# Substitutions in a minibinder against bacterial TsaE

The starting design was a 71-residue minibinder that laid two helices and their long connecting loop against bacterial TsaE, a tRNA threonylcarbamoyladenosine biosynthesis protein.

Target sequence: MRIELIDESMTRKLGKALARSCPEAPFLVTLTGNLGAGKSHLARAFLKKLGVTDAIPSPTYTLCETYLIRKQLTVSHMDLYRLEDPEELELMGFRDMLDRQGLLIEWPERAGPLLPAADLDLHLMWHDEGRLCALYAKSEKGEQWLDKLKVPKAE

Starting design: HLTFEQQVQFLSTKMFYENNPHYGKGDYYVPADEDDEEAIAEMDRKAARFAKLLKIYYAQALAELEALRAQ

Predicted starting complex, target first:
């Protein structure tokens, strides 16, 4: 599935739409594409729509920010750009997180073989004066997630 | 094994942080109420300014890597 995001408002609306159709945890979403392509903007909108009311710090320097949204929903926003050794993920308890939480991971390629197939793989790239988001379902949960997605429209 | 596109993304990101070493440190986003249209618009404007800056570094990284491929 490919969605044209004509501006930053459309990127935010896509994040909200994904949150509205979001399955129960655990789930895994990977975000790829260049810095400034809208990964963090989408991620923040997704987290806000899921119910995060507190500050949303950037995880680029901390690797991981965890949000206890409600009793049965914990979501971690991770940015692996600065990950030096994939084994650092094991020391963080990454396998337990994969089994229990929603995970939203930027720069997933830094995890190497420790990262299983995502439910959704999102690739954001610059397109004309906006963005293109390519959404790939990599699991049955991911396919059902996209089936329920209401594609946002300009304005 | 990074693809050419991933190499451009890494180099442009490296160039950005080298020129903006404090970007994102201690910064955070405070979620706005859905009815606070000005706060939402400011969030979108900040994302747009960031994207514009990053396109410059992306173009520089692409040019450097294309030159290396031509050798």
């Amino acid at each position: 599935m490919r969605i044209e995001l004509i501006d930053e408002s459309m990127t935010r609306k896509l994040g909200k739409a994904l949150a509205r159709s979001c399955p129960e945890a655990p789930f895994l979403v990977t975000l790829t594409g260049n810095l400034g392509a809208g990964k963090s903007h989408l991620a923040r909108a997704f987290l806000k729509k899921l119910g995060v009311t507190d500050a949303i710090p950037s995880p680029t320097y901390t690797l991981c920010e965890t949000y206890l949204i409600r009793k049965q929903l914990t979501v971690s926003h991770m940015d692996l750009y600065r990950l030096e050794d994939p084994e650092e993920l094991e020391l963080m308890g990454f396998r337990d997180m994969l089994d229990r939480q929603g995970l939203l991971i930027e720069w997933p390629e830094r995890a190497g073989p420790l990262l299983p197939a995502a439910d959704l793989d999102l690739h954001l790239m610059w397109h004309d004066e906006g963005r293109l988001c390519a959404l790939y379902a990599k699991s049955e949960k991911g396919e059902q997630w996209l089936d329920k997605l209401k594609v946002p429209k300009a304005e | 094994h990074l693809t050419f596109e991933q190499q451009v993304q890494f180099l442009s990101t490296k160039m950005f942080y080298e020129n903006n070493p404090h970007y994102g440190k201690g910064d955070y986003y405070v979620p706005a109420d859905e009815d606070d249209e000005e706060a939402i618009a400011e969030m979108d404007r900040k994302a747009a300014r960031f994207a514009k800056l990053l396109k410059i570094y992306y173009a520089q990284a692409l040019a450097e890597l294309e030159a290396l491929r031509a050798q």

In the first helix, Phe10, Thr13 and Tyr17 covered a patch formed by target Leu35, Tyr81 and Trp107. The loop paired its backbone with target Ile56, while the second helix ran from target Arg12 and His41, both engaged by Asp44, across to target Trp126. All structures and binding changes here were computed predictions, not measurements. Each mutant was built on and compared with the reference, the best design up to that point.

1. Gln9Ala + Phe50Thr was expected to help, and became the reference. Ala9 kept target Asn34 but gave up target Gly33 and Trp107, while Thr50 met target Ala37 in place of target Leu35 and Gly36. Smaller side chains may have fitted this glycine-rich target loop more easily, though neither substitution was tested alone.

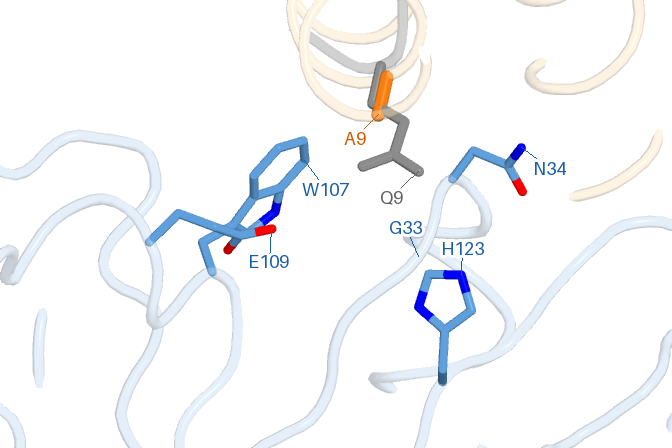
Gln9Ala is shown near target Gly33, Asn34 and Trp107, with the old side chain gray, the new one orange and target residues blue. Only one of the repeated predictions is pictured each time, with dashes for its possible hydrogen bonds; only those that persist from model to model count as bonds in the text.

2. Ala47Ile + Leu54Tyr was expected to hurt. In the second helix, Ile47 still lay against target Glu8 and His41, but Tyr54 exchanged target Gly36 and Ala37 for target Asn34, Leu35 and Trp126. Glu34 lost its salt bridge to target Lys49, so the added bulk may have shifted the binder.

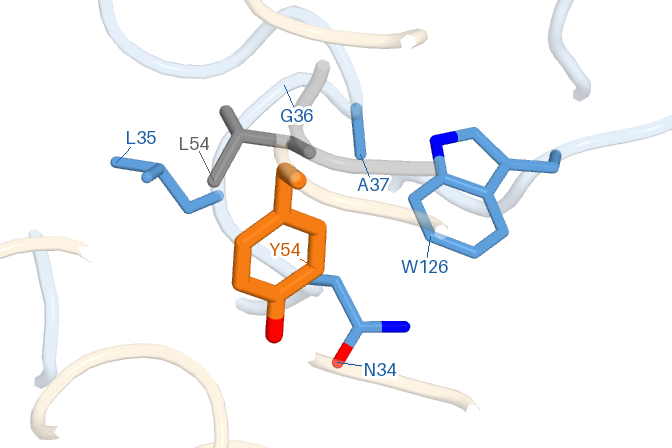
Leu54Tyr is shown with target Asn34 through Ala37 and Trp126.

3. Glu34Tyr + Ala47Leu was also predicted to hurt. It removed the loop carboxylate that paired with target Lys49 and enlarged the side chain facing target Glu8 and His41. The binder could not be placed reliably, leaving the new contacts unknown.

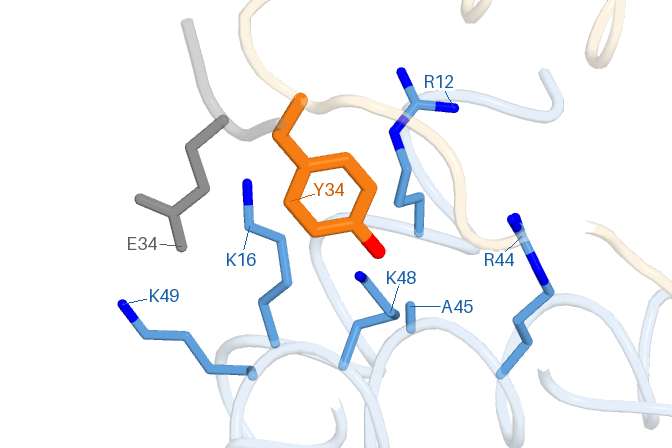
Glu34Tyr appears beside target Lys16, Lys48 and Lys49.

4. With Gln6Glu + Ala47Phe, binding was expected to suffer. Gln6 in the first helix had only grazed target Glu109, and Glu6 brought a like charge close to it. Phe47 retained target Glu8 and His41. Repulsion was one plausible cause, and crowding at position 47 another.

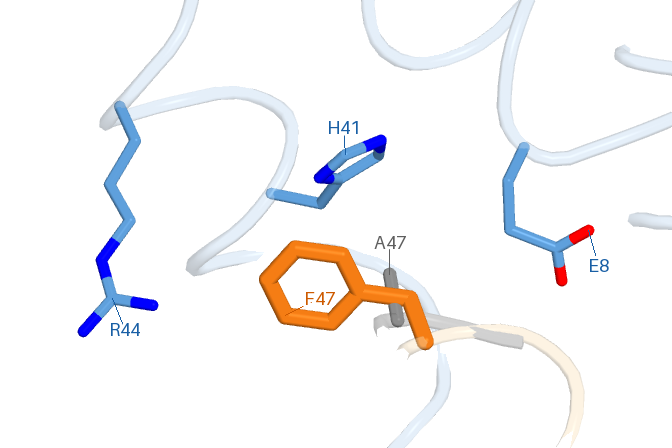
Ala47Phe is drawn with target Glu8, His41 and Arg44.

5. Pro31Glu + Met43Tyr was expected to hurt. Tyr43 gained a hydrogen bond to target His41, which methionine had only brushed, but Glu31 found no stable partner where proline had rested on target Lys48, Thr53, Asp54 and Ile56. The Glu34 salt bridge also went, suggesting that a looser loop outweighed the gain.

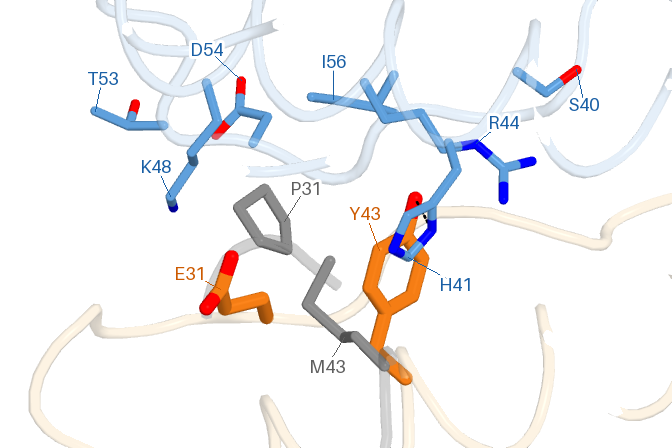
Pro31Glu and Met43Tyr are shown among target His41, Arg44, Lys48 and Asp54.

6. Phe10Tyr + Tyr29Phe was expected to make little difference, and was not kept. Tyr10 stayed on target Tyr81 and Trp107, though it lost target Arg110. Phe29 preserved the packing against target Arg44 and the backbone hydrogen bond to target Ile56, so the hydroxyl at position 29 seemed dispensable.

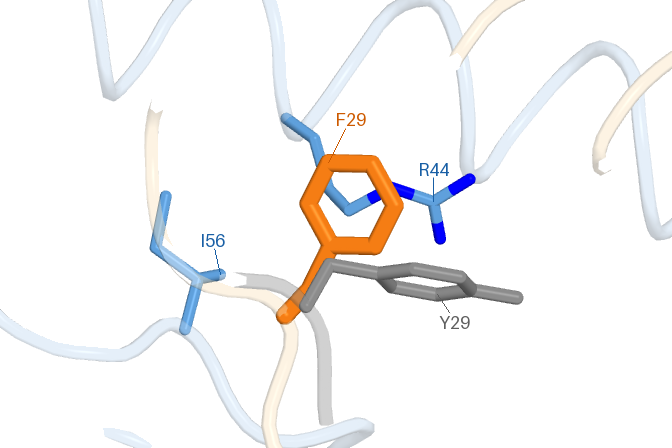
Tyr29Phe appears with target Arg44 and Ile56.

7. The prediction for Ile40His + Thr50Ile was that it would hurt. His40 remained on target Arg12 and added a hydrogen bond to target Lys48, while Ile50 remained on target Ala37. Lys55 lost its hydrogen bond to the backbone of target Asp128, but the contacts offered no clear explanation.

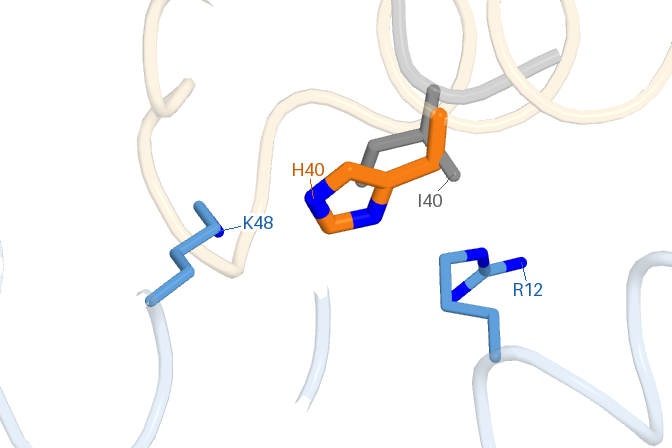
Ile40His is shown beside target Arg12 and Lys48.

8. Asp27Phe + Asp44Asn was expected to hurt badly. Asp27 had merely skimmed target Pro57 and Ser58, whereas Asp44 had formed a salt bridge with target Arg12 and a hydrogen bond with target His41. No trustworthy pose emerged. Asparagine has aspartate's shape without its charge, making loss of that salt bridge the likelier cause.

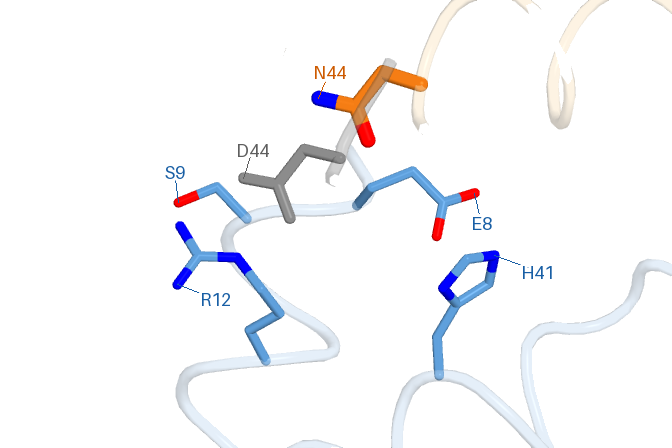
Asp44Asn is drawn with target Glu8, Ser9, Arg12 and His41.

9. Pro31Val + Ala51Val left predicted binding about the same, and the reference stood. Of proline's partners, Val31 kept only target Lys48, while Val51 in the second helix held target Trp126 and added target Gly36. The Glu34 salt bridge disappeared too, so neither it nor the proline appeared essential, although Val51 may have compensated.

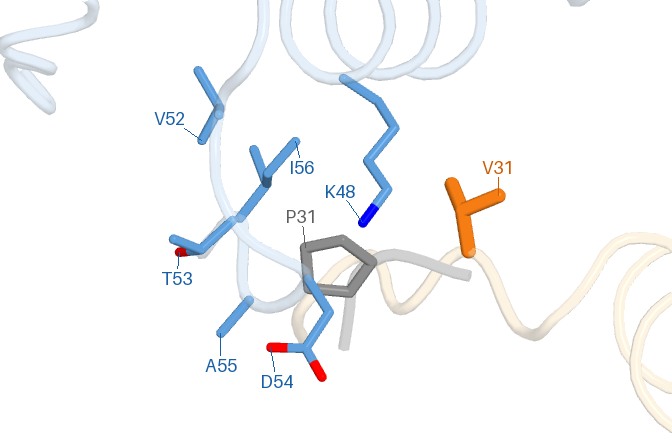
Pro31Val appears alongside target Lys48 and Val52 through Ile56.

10. Pro31Asp + Asp44Leu was predicted to hurt severely, and gave no dependable pose. Leucine could supply neither the charge for target Arg12 nor the hydrogen bond to target His41. Replacing the loop proline with an acid near target Asp54 may have added to the cost.

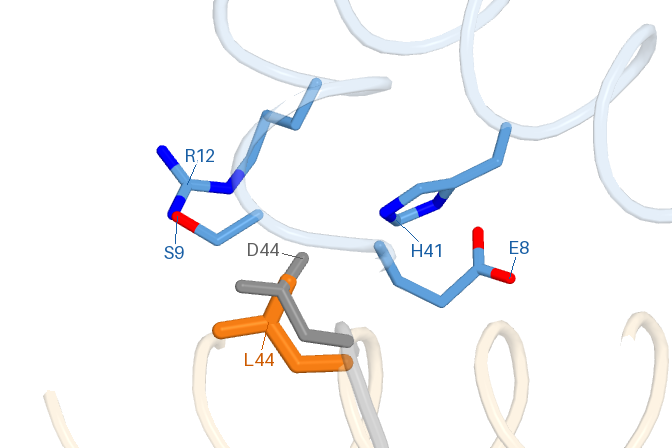
Asp44Leu, laid onto the reference pose, is shown with target Glu8, Ser9, Arg12 and His41.

11. Lys25Glu + Ala51Gln was expected to hurt. Glu25 in the loop still touched target Tyr61, and Gln51 still touched target Trp126. Elsewhere, new hydrogen bonds formed while the Glu34 salt bridge and some packing were lost, a mixed exchange that did not explain the result.

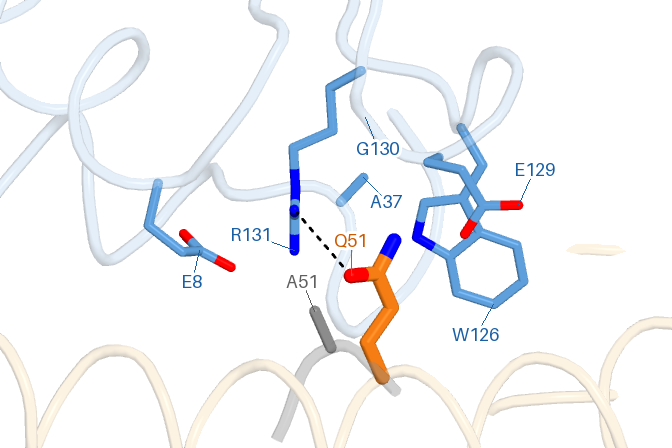
Ala51Gln is drawn near target Trp126, Glu129 and Arg131.

12. Ala9Arg + Lys25Ala was likewise expected to hurt. The old side chains had rested on target Asn34 and Tyr61, respectively, and the mutant's placement was uncertain. Arginine may have been too long for its site, or alanine too short to cover the target tyrosine.

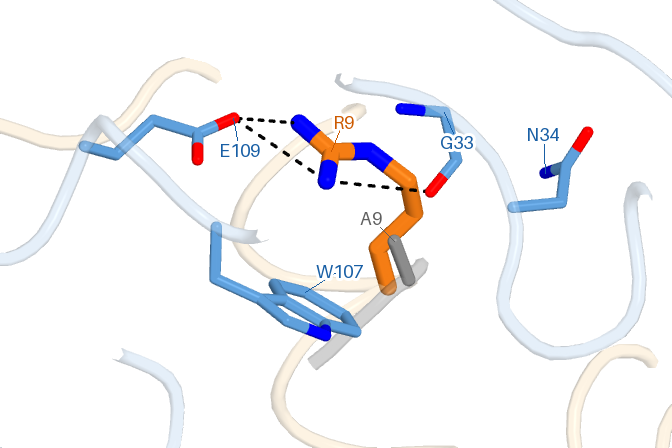
Ala9Arg is shown with target Gly33, Asn34, Trp107 and Glu109.

13. Lys25Thr + Tyr28Gln was expected neither to help nor to hurt appreciably, and was not carried forward. Thr25 held on to target Tyr61, and Gln28 kept target Pro57 while releasing target Ala55. This stretch of loop apparently needed neither the lysine's charge nor the ring at position 28.

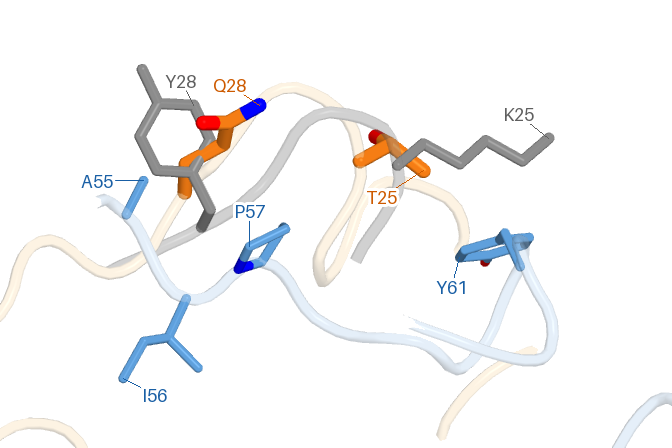
Tyr28Gln and Lys25Thr appear with target Ala55, Pro57 and Tyr61.

14. For Ile40Phe + Ala51Met, the expected effect was to hurt binding. Phe40 stayed against target Arg12 and Met51 against target Trp126, but the loop lost Pro31's contact with target Lys48 and the Glu34 salt bridge. The larger side chains found no new partners and may have changed how the second helix sat.

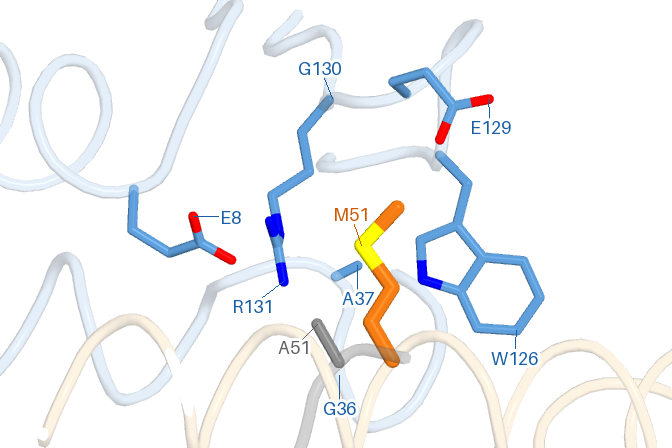
Ala51Met is shown near target Gly36, Ala37 and Trp126.

15. Ala32Asn + Asp44Trp was expected to hurt greatly, with no reliable placement. Ala32 had bonded to target Lys48 in the starting design, but only through its backbone. Tryptophan put a large, uncharged ring where Asp44 had met target Arg12 and His41, again implicating the missing carboxylate.

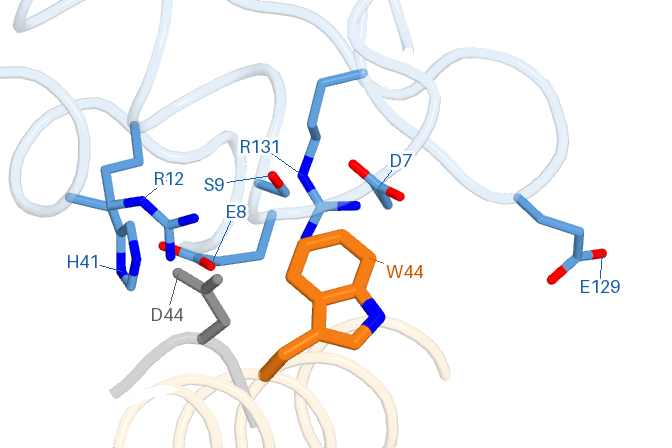
Asp44Trp is drawn among target Glu8, Ser9, Arg12 and His41.

16. Tyr29Glu + Leu54Ala was expected to help greatly, and became the reference. Glu29 kept the backbone hydrogen bond to target Ile56 and lay against target Arg44, where its charge may have been favorable, although no salt bridge was modelled. Ala54 touched target Leu35 instead of target Gly36 and Ala37. Asp27 gained a backbone hydrogen bond to target Ser58, and Ala48 reached target Glu8, perhaps because the trimmed helix settled more comfortably. The two substitutions' contributions could not be separated.

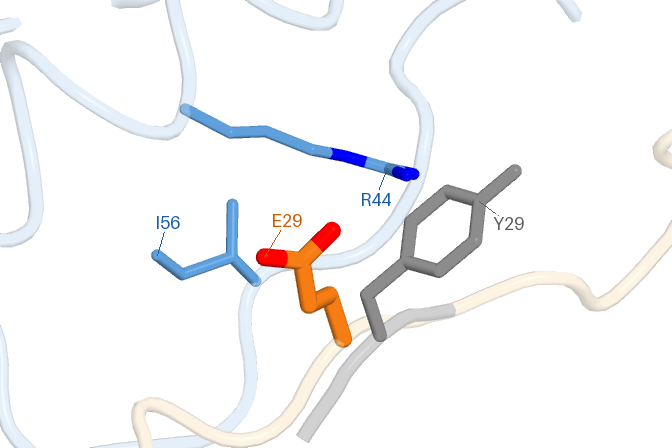
Tyr29Glu is shown beside target Arg44 and Ile56.

The best design overall carried Gln9Ala + Tyr29Glu + Phe50Thr + Leu54Ala. Its interface was modelled with confidence, and it was predicted to bind far better than the start.

Final design: HLTFEQQVAFLSTKMFYENNPHYGKGDYEVPADEDDEEAIAEMDRKAARTAKLAKIYYAQALAELEALRAQ

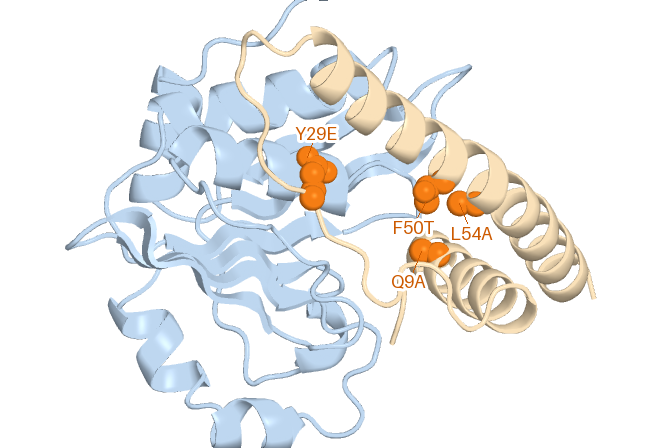
The final complex is shown with the target pale blue, the binder pale orange and the side chains that differ from the start as orange spheres.

The predictions most clearly favored keeping aspartate at binder position 44, facing target Arg12 and His41: every mutant that replaced it fared far worse, though each carried a second substitution. The best design also retained aromatic packing from Phe10 and Tyr17 around target Tyr81, and from Tyr58 on target Trp126. Its loop paired backbones with target Ile56 and Ser58 and placed an acid, Glu29, by target Arg44. Positions 25, 28 and 31 tolerated some uncharged replacements.

Along the target loop from Gly33 to Ala37, the predictions favored small side chains: alanine at binder positions 9 and 54 and threonine at 50. As far as paired substitutions could show, they argued against enlarging Ala47, going beyond valine at 51, putting a ring at 40, or introducing acids at 6 and 31, near target Glu109 and Asp54.